Side-chain chemistry at a nanobody interface with GemA

The target is the regulatory protein GemA from Chloroflexota, or possibly one domain of it: MQNTPIQKEIAEQDYQAGFTRVMWFAKQARRRGWKLSDRQLVHEIIQRERAARIREKSSLPMIGAEVRSAAWNHGQADALRTLLRAQRENTKKGL

The starting binder is a nanobody (VHH): QVQLVESGGGLVQPGRSLRLSCAASGYSIIMNTMAWYRQAPGKQRELVASIDPFGITNYADSVKGRFTISRDNGKNTVYLQMNSLKPEDTAVYYCNVKDFGYWGQGTQVTVSS

In silico complex, binder last:
């Protein structure tokens, strides 16, 4: 990986923002008494990884709305994996 | 493959109503903010309305009180109810999952006498 120091810092900030947005979503959902199922979490992980791959391959200019980077989508995917692992651990403990 | 398909546009007289639909496939919208944008000829795309996963909405000032965004997560679909249409609302309307660079082909709305 040969990123410049500035590109690496931007990617790290984007990653953390994407991660934080998912954790915020999970907190708001829990306050309302619901959560994504394991199946829904898996689907969301797959979609974020696909979006990240498309962004990594794209050279087209952005038009219109905010478009999130590959790093932001990787951050979201990693947060979703964290939630999935925690849910699976809670299920084991609830036996 | 992610697809967003907008529909429900048409030619209508001022003061009439239209309801736009945006059906998403290949992607679940349940945890995302969804938005409608519009682009008139010779202008940049502008945000019209957005709705977050919990139903909190935001509107451009020019459409407040006339347009209503809604979502049906079970149908993976977002709607835009457009009342009291004006010629200034003439545009191609696009839906978008905020944070992604995917746009459908859009649906034309023309408000004219």
């Amino acid at each position: 990986m040969q990123n410049t120091p500035i590109q690496k810092e931007i990617a790290e900030q984007d990653y953390q923002a994407g991660f934080t947005r998912v954790m915020w979503f999970a907190k708001q959902a829990r306050r309302r008494g619901w959560k994504l199922s394991d199946r829904q979490l898996v689907h969301e992980i797959i979609q974020r990884e696909r979006a990240a791959r498309i962004r990594e391959k794209s050279s087209l200019p952005m038009i219109g709305a905010e478009v999130r980077s590959a790093a932001w989508n990787h951050g979201q995917a990693d947060a979703l994996r964290t939630l999935l692992r925690a849910q699976r651990e809670n299920t084991k403990k609830g036996l | 493959q992610v697809q967003l398909v907008e529909s429900g546009g048409g030619l209508v007289q001022p003061g009439r109503s239209l309801r736009l639909s945006c059906a998403a496939s290949g992607y679940s919208i349940i945890m995302n903010t969804m938005a409608w944008y519009r682009q008139a000829p010779g202008k940049q795309r502008e945000l019209v309305a957005s709705i977050d996963p919990f139903g909190i909405t935001n509107y451009a000032d020019s459409v407040k009180g006339r347009f209503t965004i809604s979502r049906d997560n079970g149908k993976n679909t977002v709607y835009l109810q457009m009342n009291s249409l004006k010629p200034e609302d003439t545009a191609v309307y696009y839906c978008n999952v905020k944070d992604f660079g995917y746009w459908g082909q859009g649906t034309q709305v023309t408000v004219s006498s």

The site is mostly helical, with some loop residues. In the starting model, the binder's CDR1 loop places Tyr27 against target Arg48, Ser28 in a hydrogen bond with Glu44, Ile30 against Leu36, and Met31 against Val22 and Phe25. From CDR2, Pro53 and Phe54 also meet target Phe25, with Phe54 reaching neighbouring residues as well. Numbering is sequential along each chain and follows no antibody scheme.

Every structure and binding outcome here comes from computation, and nothing has been measured. Each variant is compared with the reference, the best design so far, which is initially the starting nanobody.

The edit p.Ile30Met, in CDR1, is expected to weaken binding. Ile30 rests on target Leu36, whereas the methionine variant has no reliably modelled pose. Both side chains are hydrophobic, so the compact, branched shape of isoleucine may matter. Without a trustworthy pose, such an explanation can only be inferred from the reference.

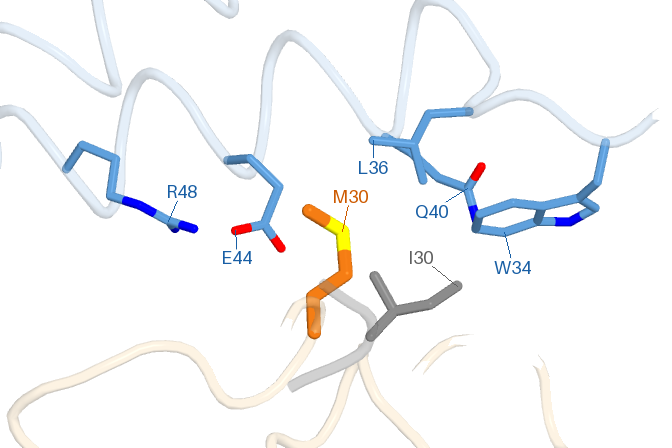
The edit p.Ile30Met near target Trp34, Leu36 and Gln40, with the old side chain gray, the new one orange and target residues blue. The close-ups each come from a single predicted structure, whose polar contacts are dashed; only those that persist from model to model count as bonds in the text.

For p.Met31Asn, one position along, predicted binding is lower. Met31 lies against target Val22 and Phe25, and with asparagine the model cannot place the binder confidently. A short, polar amide is probably a poor cover for these nonpolar side chains.

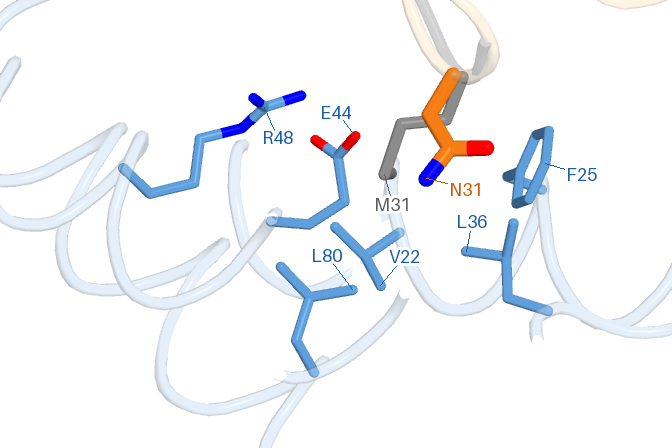
The edit p.Met31Asn, overlaid on the reference pose, near target Val22 and Phe25.

Once p.Tyr102Ile is made in CDR3, the binder is predicted to grip about as tightly as the reference does. Neither side chain keeps a steady contact with the target, so the ring has little to lose. The reference keeps tyrosine.

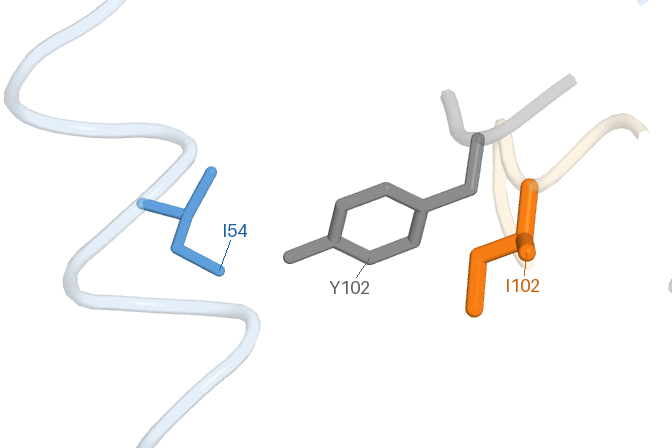
The edit p.Tyr102Ile beside target Ile54.

The edit p.Ile30Lys is expected to weaken binding. The packing against target Leu36 gives way to an uncertain pose. A charge beside leucine is generally unfavorable, but uncharged methionine also loses here, so the shared problem may be a long, flexible chain replacing a branched one.

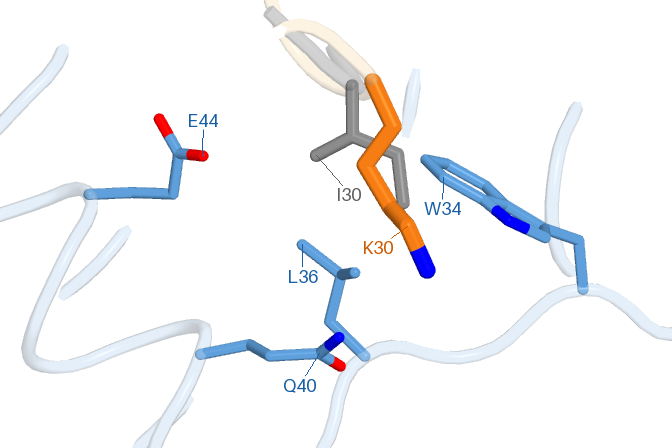
The edit p.Ile30Lys near target Trp34, Leu36 and Glu44.

For p.Thr33Pro, in CDR1, computed binding is steady. Threonine has no lasting target contact, and proline only grazes target Arg21. Proline restricts the backbone and removes its amide hydrogen, which this position seems to tolerate without benefit. The edit is not kept.

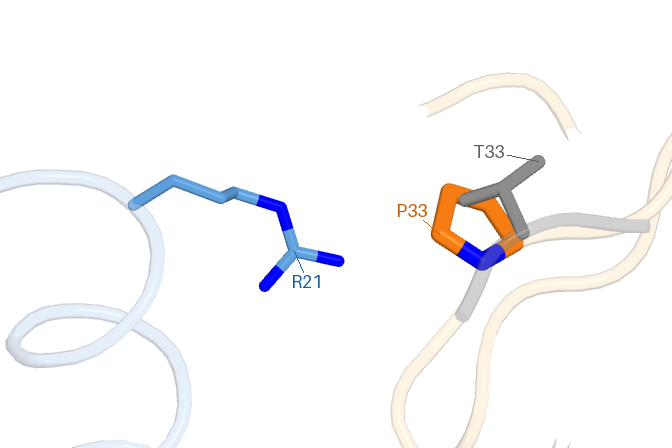
The edit p.Thr33Pro beside target Arg21.

With p.Phe100Tyr in CDR3, the modelled grip stays about the same. Phenylalanine brushes target Glu66 and Val67, while tyrosine lies against Arg68. Aromatic rings often pair well with arginine, but this change of partner brings no evident advantage, and Phe100 stays.

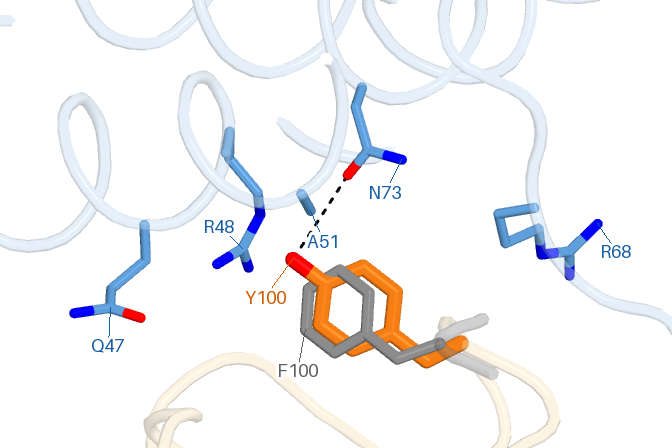
The edit p.Phe100Tyr near target Arg48, Arg68 and Asn73.

The edit p.Phe54Ser, in CDR2, is expected to weaken binding. The binder's ring nestles among target Phe25, Gln28, Ala29, Arg32 and Trp34, and no dependable pose emerges with serine. A small hydroxyl side chain would leave most of this partly aromatic surface uncovered.

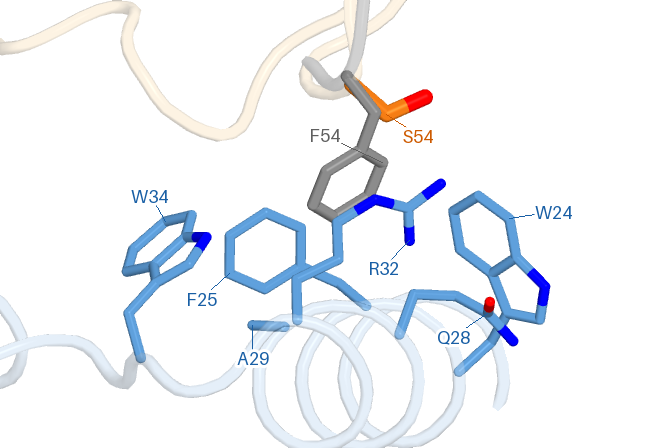
The edit p.Phe54Ser, overlaid on the reference pose, near target Phe25, Arg32 and Trp34.

For the neighbouring p.Pro53Leu, predicted binding is lower. Proline sits against target Phe25, while the leucine variant cannot be positioned with confidence. Leucine is also nonpolar, so the loss may reflect its extra bulk, or the removal of a ring that holds CDR2 in shape.

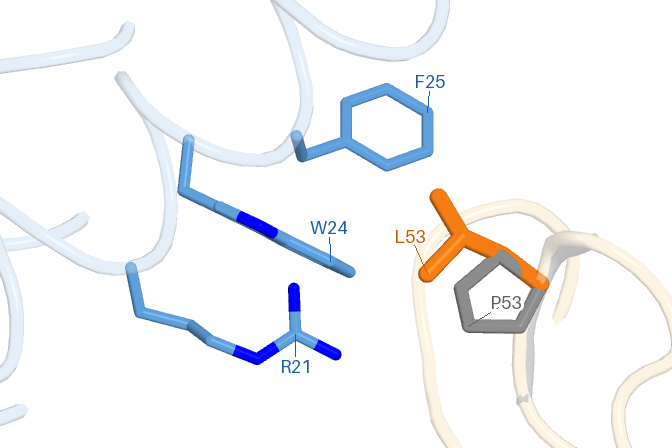
The edit p.Pro53Leu, overlaid on the reference pose, near target Arg21, Trp24 and Phe25.

Once p.Met31His is made, the binder is predicted to hold the target more loosely than the reference does. Methionine's fit against target Val22 and Phe25 is replaced by an unsettled pose. Histidine is larger than asparagine, but its rigid, polar ring probably cannot follow this surface as a flexible chain can.

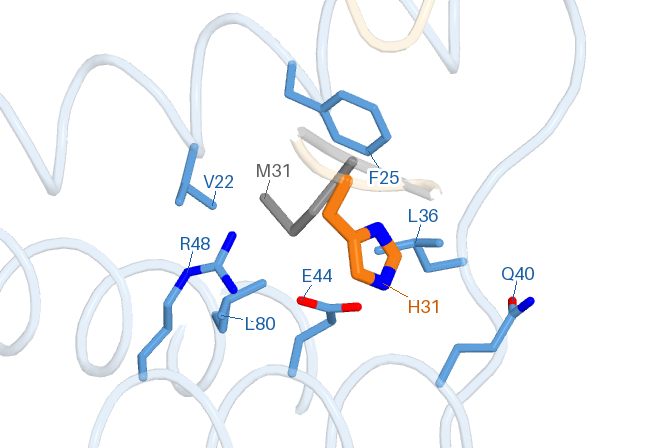
The edit p.Met31His, overlaid on the reference pose, near target Val22, Phe25 and Leu36.

The edit p.Gly101Ser, in CDR3, is expected to leave binding about as it is. Glycine skims target Val67. Serine lies against target Glu66 and hydrogen bonds to its backbone through both its own backbone and its side chain. New hydrogen bonds need not bring a gain, since they often just replace bonds to water, and that may be the case here. Glycine remains.

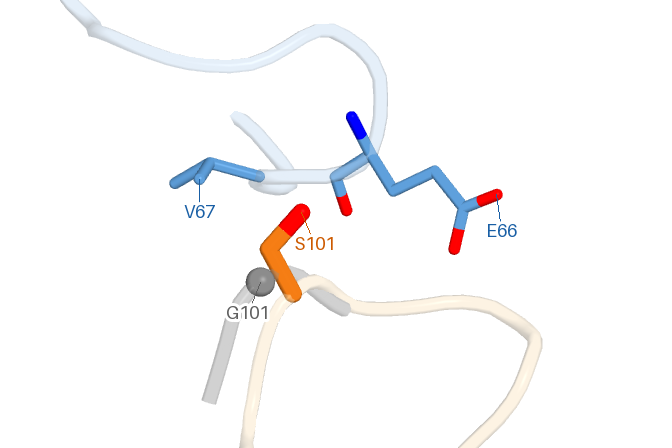
The edit p.Gly101Ser, with the old binder laid onto the new pose, near target Glu66 and Val67.

For p.Phe54Arg, computed binding is lower. The ring's packing between target Phe25 and Trp34 gives way to a pose too uncertain to read. Arginine restores the bulk that serine lacks, so size alone seems insufficient, and its positive charge would sit near target Arg32.

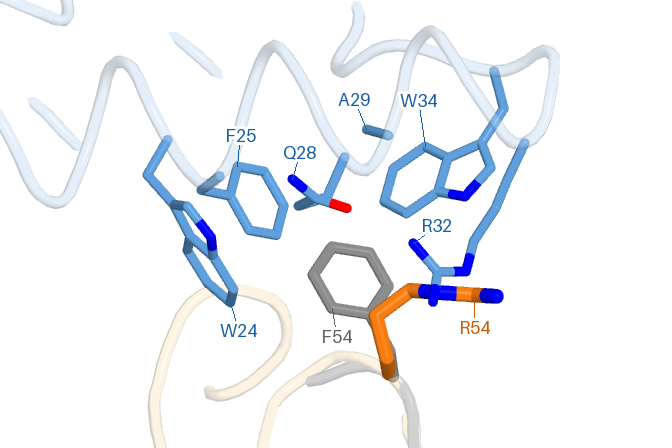
The edit p.Phe54Arg, overlaid on the reference pose, near target Phe25, Arg32 and Trp34.

With the opposite charge, p.Phe54Glu, the predicted grip is also looser than that of the reference. Glutamate could in principle pair with target Arg32, yet no convincing pose replaces the one with phenylalanine. Serine, arginine and glutamate all give up a nonpolar ring, which is the simplest explanation for their shared outcome.

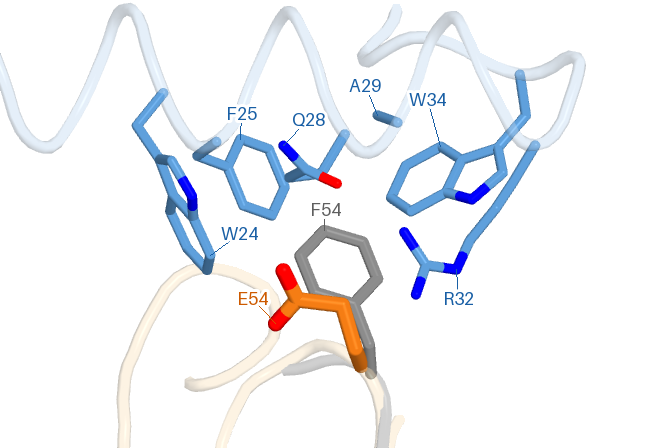
The edit p.Phe54Glu, overlaid on the reference pose, near target Gln28, Arg32 and Trp34.

The edit p.Ser28Met, in CDR1, is expected to leave binding essentially unchanged. Serine's hydrogen bond to target Glu44 disappears, methionine leans on target His43, and the binder's Met31 gains contact with target Leu36. The new packing may roughly repay the lost bond. The edit is not carried forward.

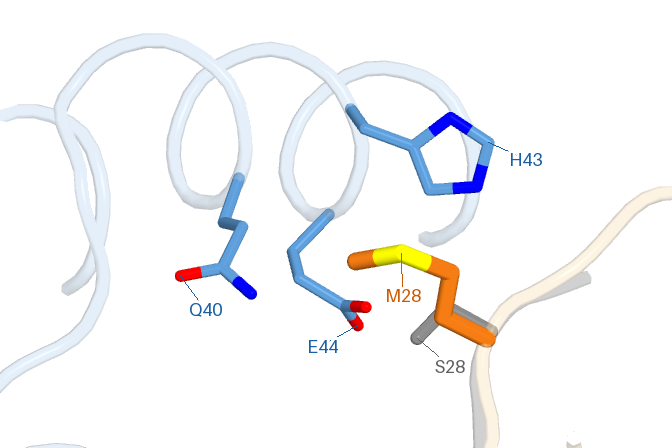
The edit p.Ser28Met near target Gln40, His43 and Glu44.

For p.Met31Ser, predicted binding is lower, and the model again fails to settle on a placement. Serine is probably too short and too polar to cover target Val22 and Phe25 as methionine does.

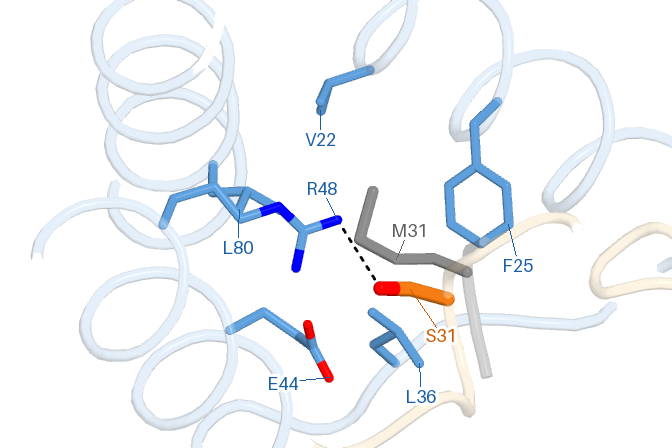
The edit p.Met31Ser, overlaid on the reference pose, near target Val22 and Phe25.

Once p.Met31Leu is made, the binder is expected to grip more loosely than the reference does. Leucine keeps the hydrophobic character that should suit target Val22 and Phe25, but still yields no reliable pose. Polarity therefore cannot explain every loss at this position. Asparagine, histidine, serine and leucine all lack methionine's slender, unbranched reach, which suggests that shape matters.

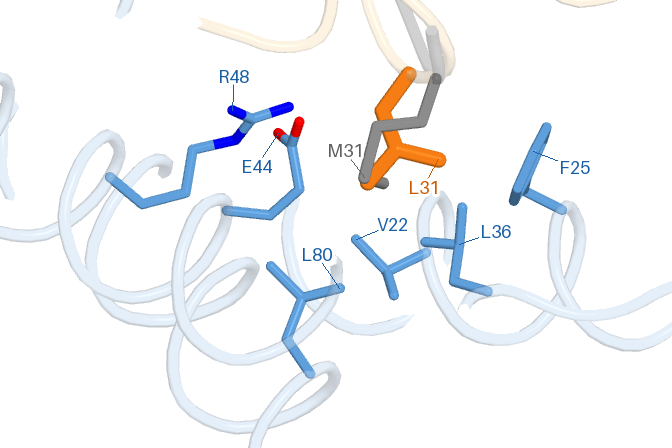
The edit p.Met31Leu, overlaid on the reference pose, near target Val22, Phe25 and Leu80.

The edit p.Ser28Thr is expected to improve binding by a large margin, and this variant becomes the reference. Serine's hydrogen bond to target Glu44 is replaced by one from the threonine backbone to target Gln47, and the binder's Met31 now reaches target Leu36. That Met31 contact also appears with p.Ser28Met, so it is unlikely to account for the gain alone. Threonine keeps a hydroxyl while adding a branch near the backbone, which may seat CDR1 better, although the contacts do not fully explain so large an effect.

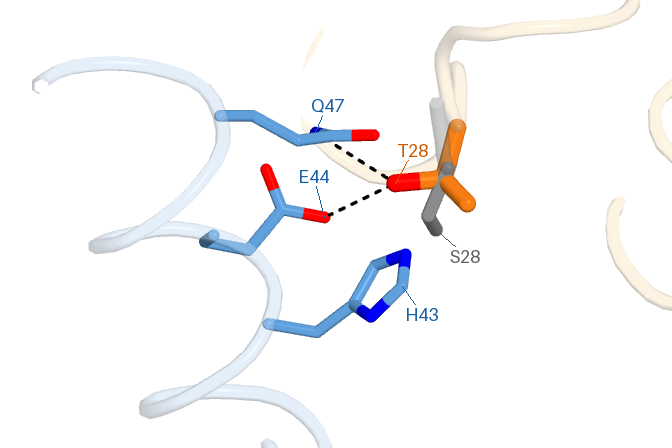
The edit p.Ser28Thr near target His43, Glu44 and Gln47.

For p.Phe100Asn, predicted binding is higher, and the edit joins Thr28 in the reference. In the model with Thr28, Phe100 lies against target Arg48 and Trp72, and asparagine retains only the Trp72 contact. Next door, the binder's Asp99 switches its salt bridge from target Arg68 to Arg21. It loses its packing and its backbone-to-backbone hydrogen bond with Arg68, but forms a different backbone hydrogen bond to that residue. The backbone of the binder's Met31 also gains a hydrogen bond to Arg21. Removing the bulky ring, which tyrosine preserves, may let the loops settle around Arg21, so the benefit could be largely indirect.

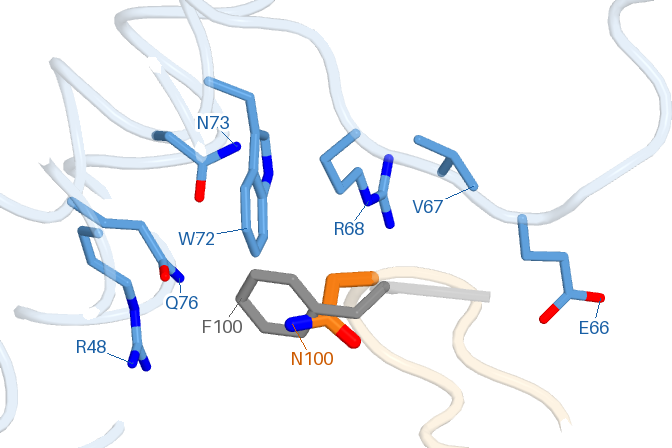
The edit p.Phe100Asn near target Arg48, Arg68 and Trp72.

Once p.Tyr27Trp is made in CDR1, the binder is predicted to grip more tightly than the reference does, and this edit is carried forward too. Tyr27 by now rests on target Gln47, while tryptophan spans Gln47 and Arg48. Its broader ring plausibly covers more of these long side chains, and its electron-rich face suits a positively charged arginine.

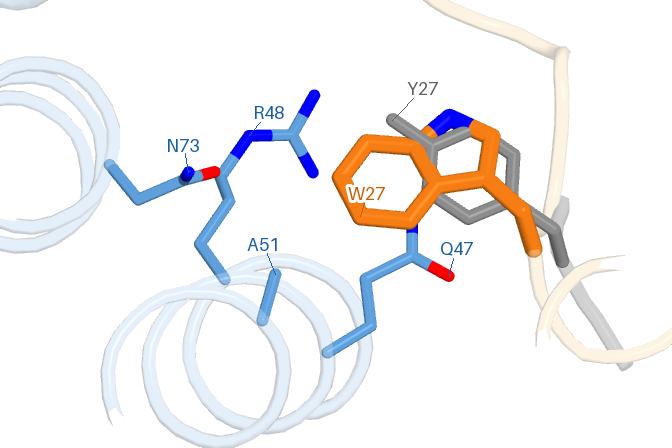
The edit p.Tyr27Trp near target Gln47, Arg48 and Ala51.

The edit p.Tyr102Pro is expected to weaken binding, so tyrosine stays. Tyr102 only grazes target Ala51, and proline makes similarly faint contact with target Ala65 and Glu66, which hardly explains the loss. Since isoleucine is tolerated here in the starting design, proline's constraint on the CDR3 backbone is a possible cause.

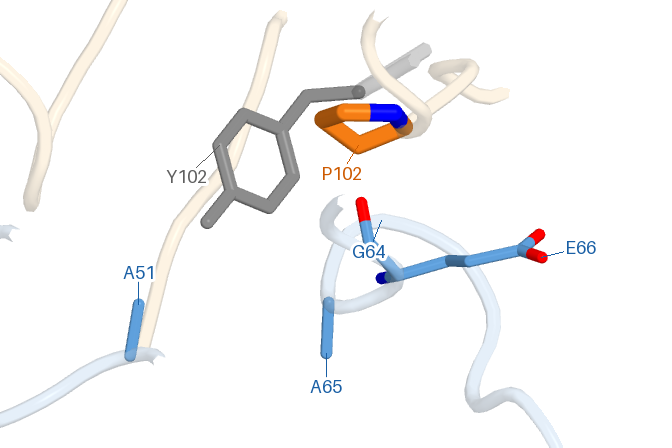
The edit p.Tyr102Pro near target Ala51, Ala65 and Glu66.

The best design overall combines p.Tyr27Trp, p.Ser28Thr and p.Phe100Asn. It has a confidently modelled interface and is predicted to bind far better than the starting nanobody.

Its sequence is: QVQLVESGGGLVQPGRSLRLSCAASGWTIIMNTMAWYRQAPGKQRELVASIDPFGITNYADSVKGRFTISRDNGKNTVYLQMNSLKPEDTAVYYCNVKDNGYWGQGTQVTVSS

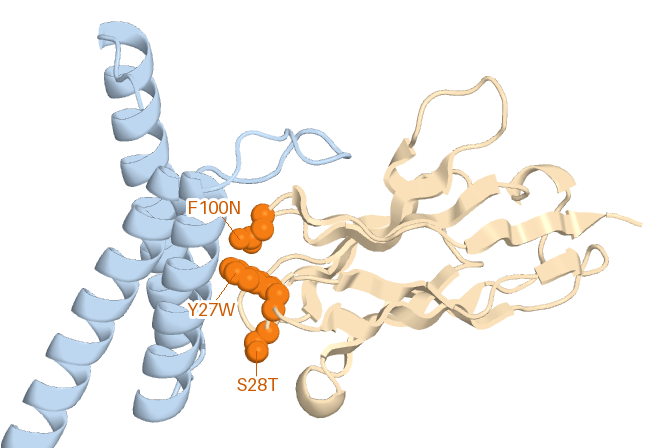
The whole final complex, with the target pale blue, the binder pale orange and the side chains that differ from the start as orange spheres.

Against this target, the predictions favor preserving a closely fitted hydrophobic core. In the final model, the binder's branched Ile30 rests on target Trp34 and Leu36, and its flexible Met31 reaches target Val22, Phe25, Leu36, Glu44 and Leu80. The binder's compact Pro53 meets target Phe25, while its aromatic Phe54 fills the surface from target Trp24 and Phe25 to Arg32 and Trp34. Every replacement tried at these positions lowers predicted binding, including the nonpolar ones at 30, 31 and 53. Other aromatic residues at 54 remain untested.

The predicted gains lie around that core. The models favor a broad aromatic at binder position 27 against target Gln47 and Arg48, and threonine at 28, which in the final design packs against target His43 and hydrogen bonds to both His43 and Gln47. At binder position 100 they favor a small, polar asparagine beside target Trp72, with the neighbouring Asp99 paired to target Arg21. They argue against polar or charged replacements in the core and against proline at 102, and they show little reward for the extra contacts tried at 33 and 101.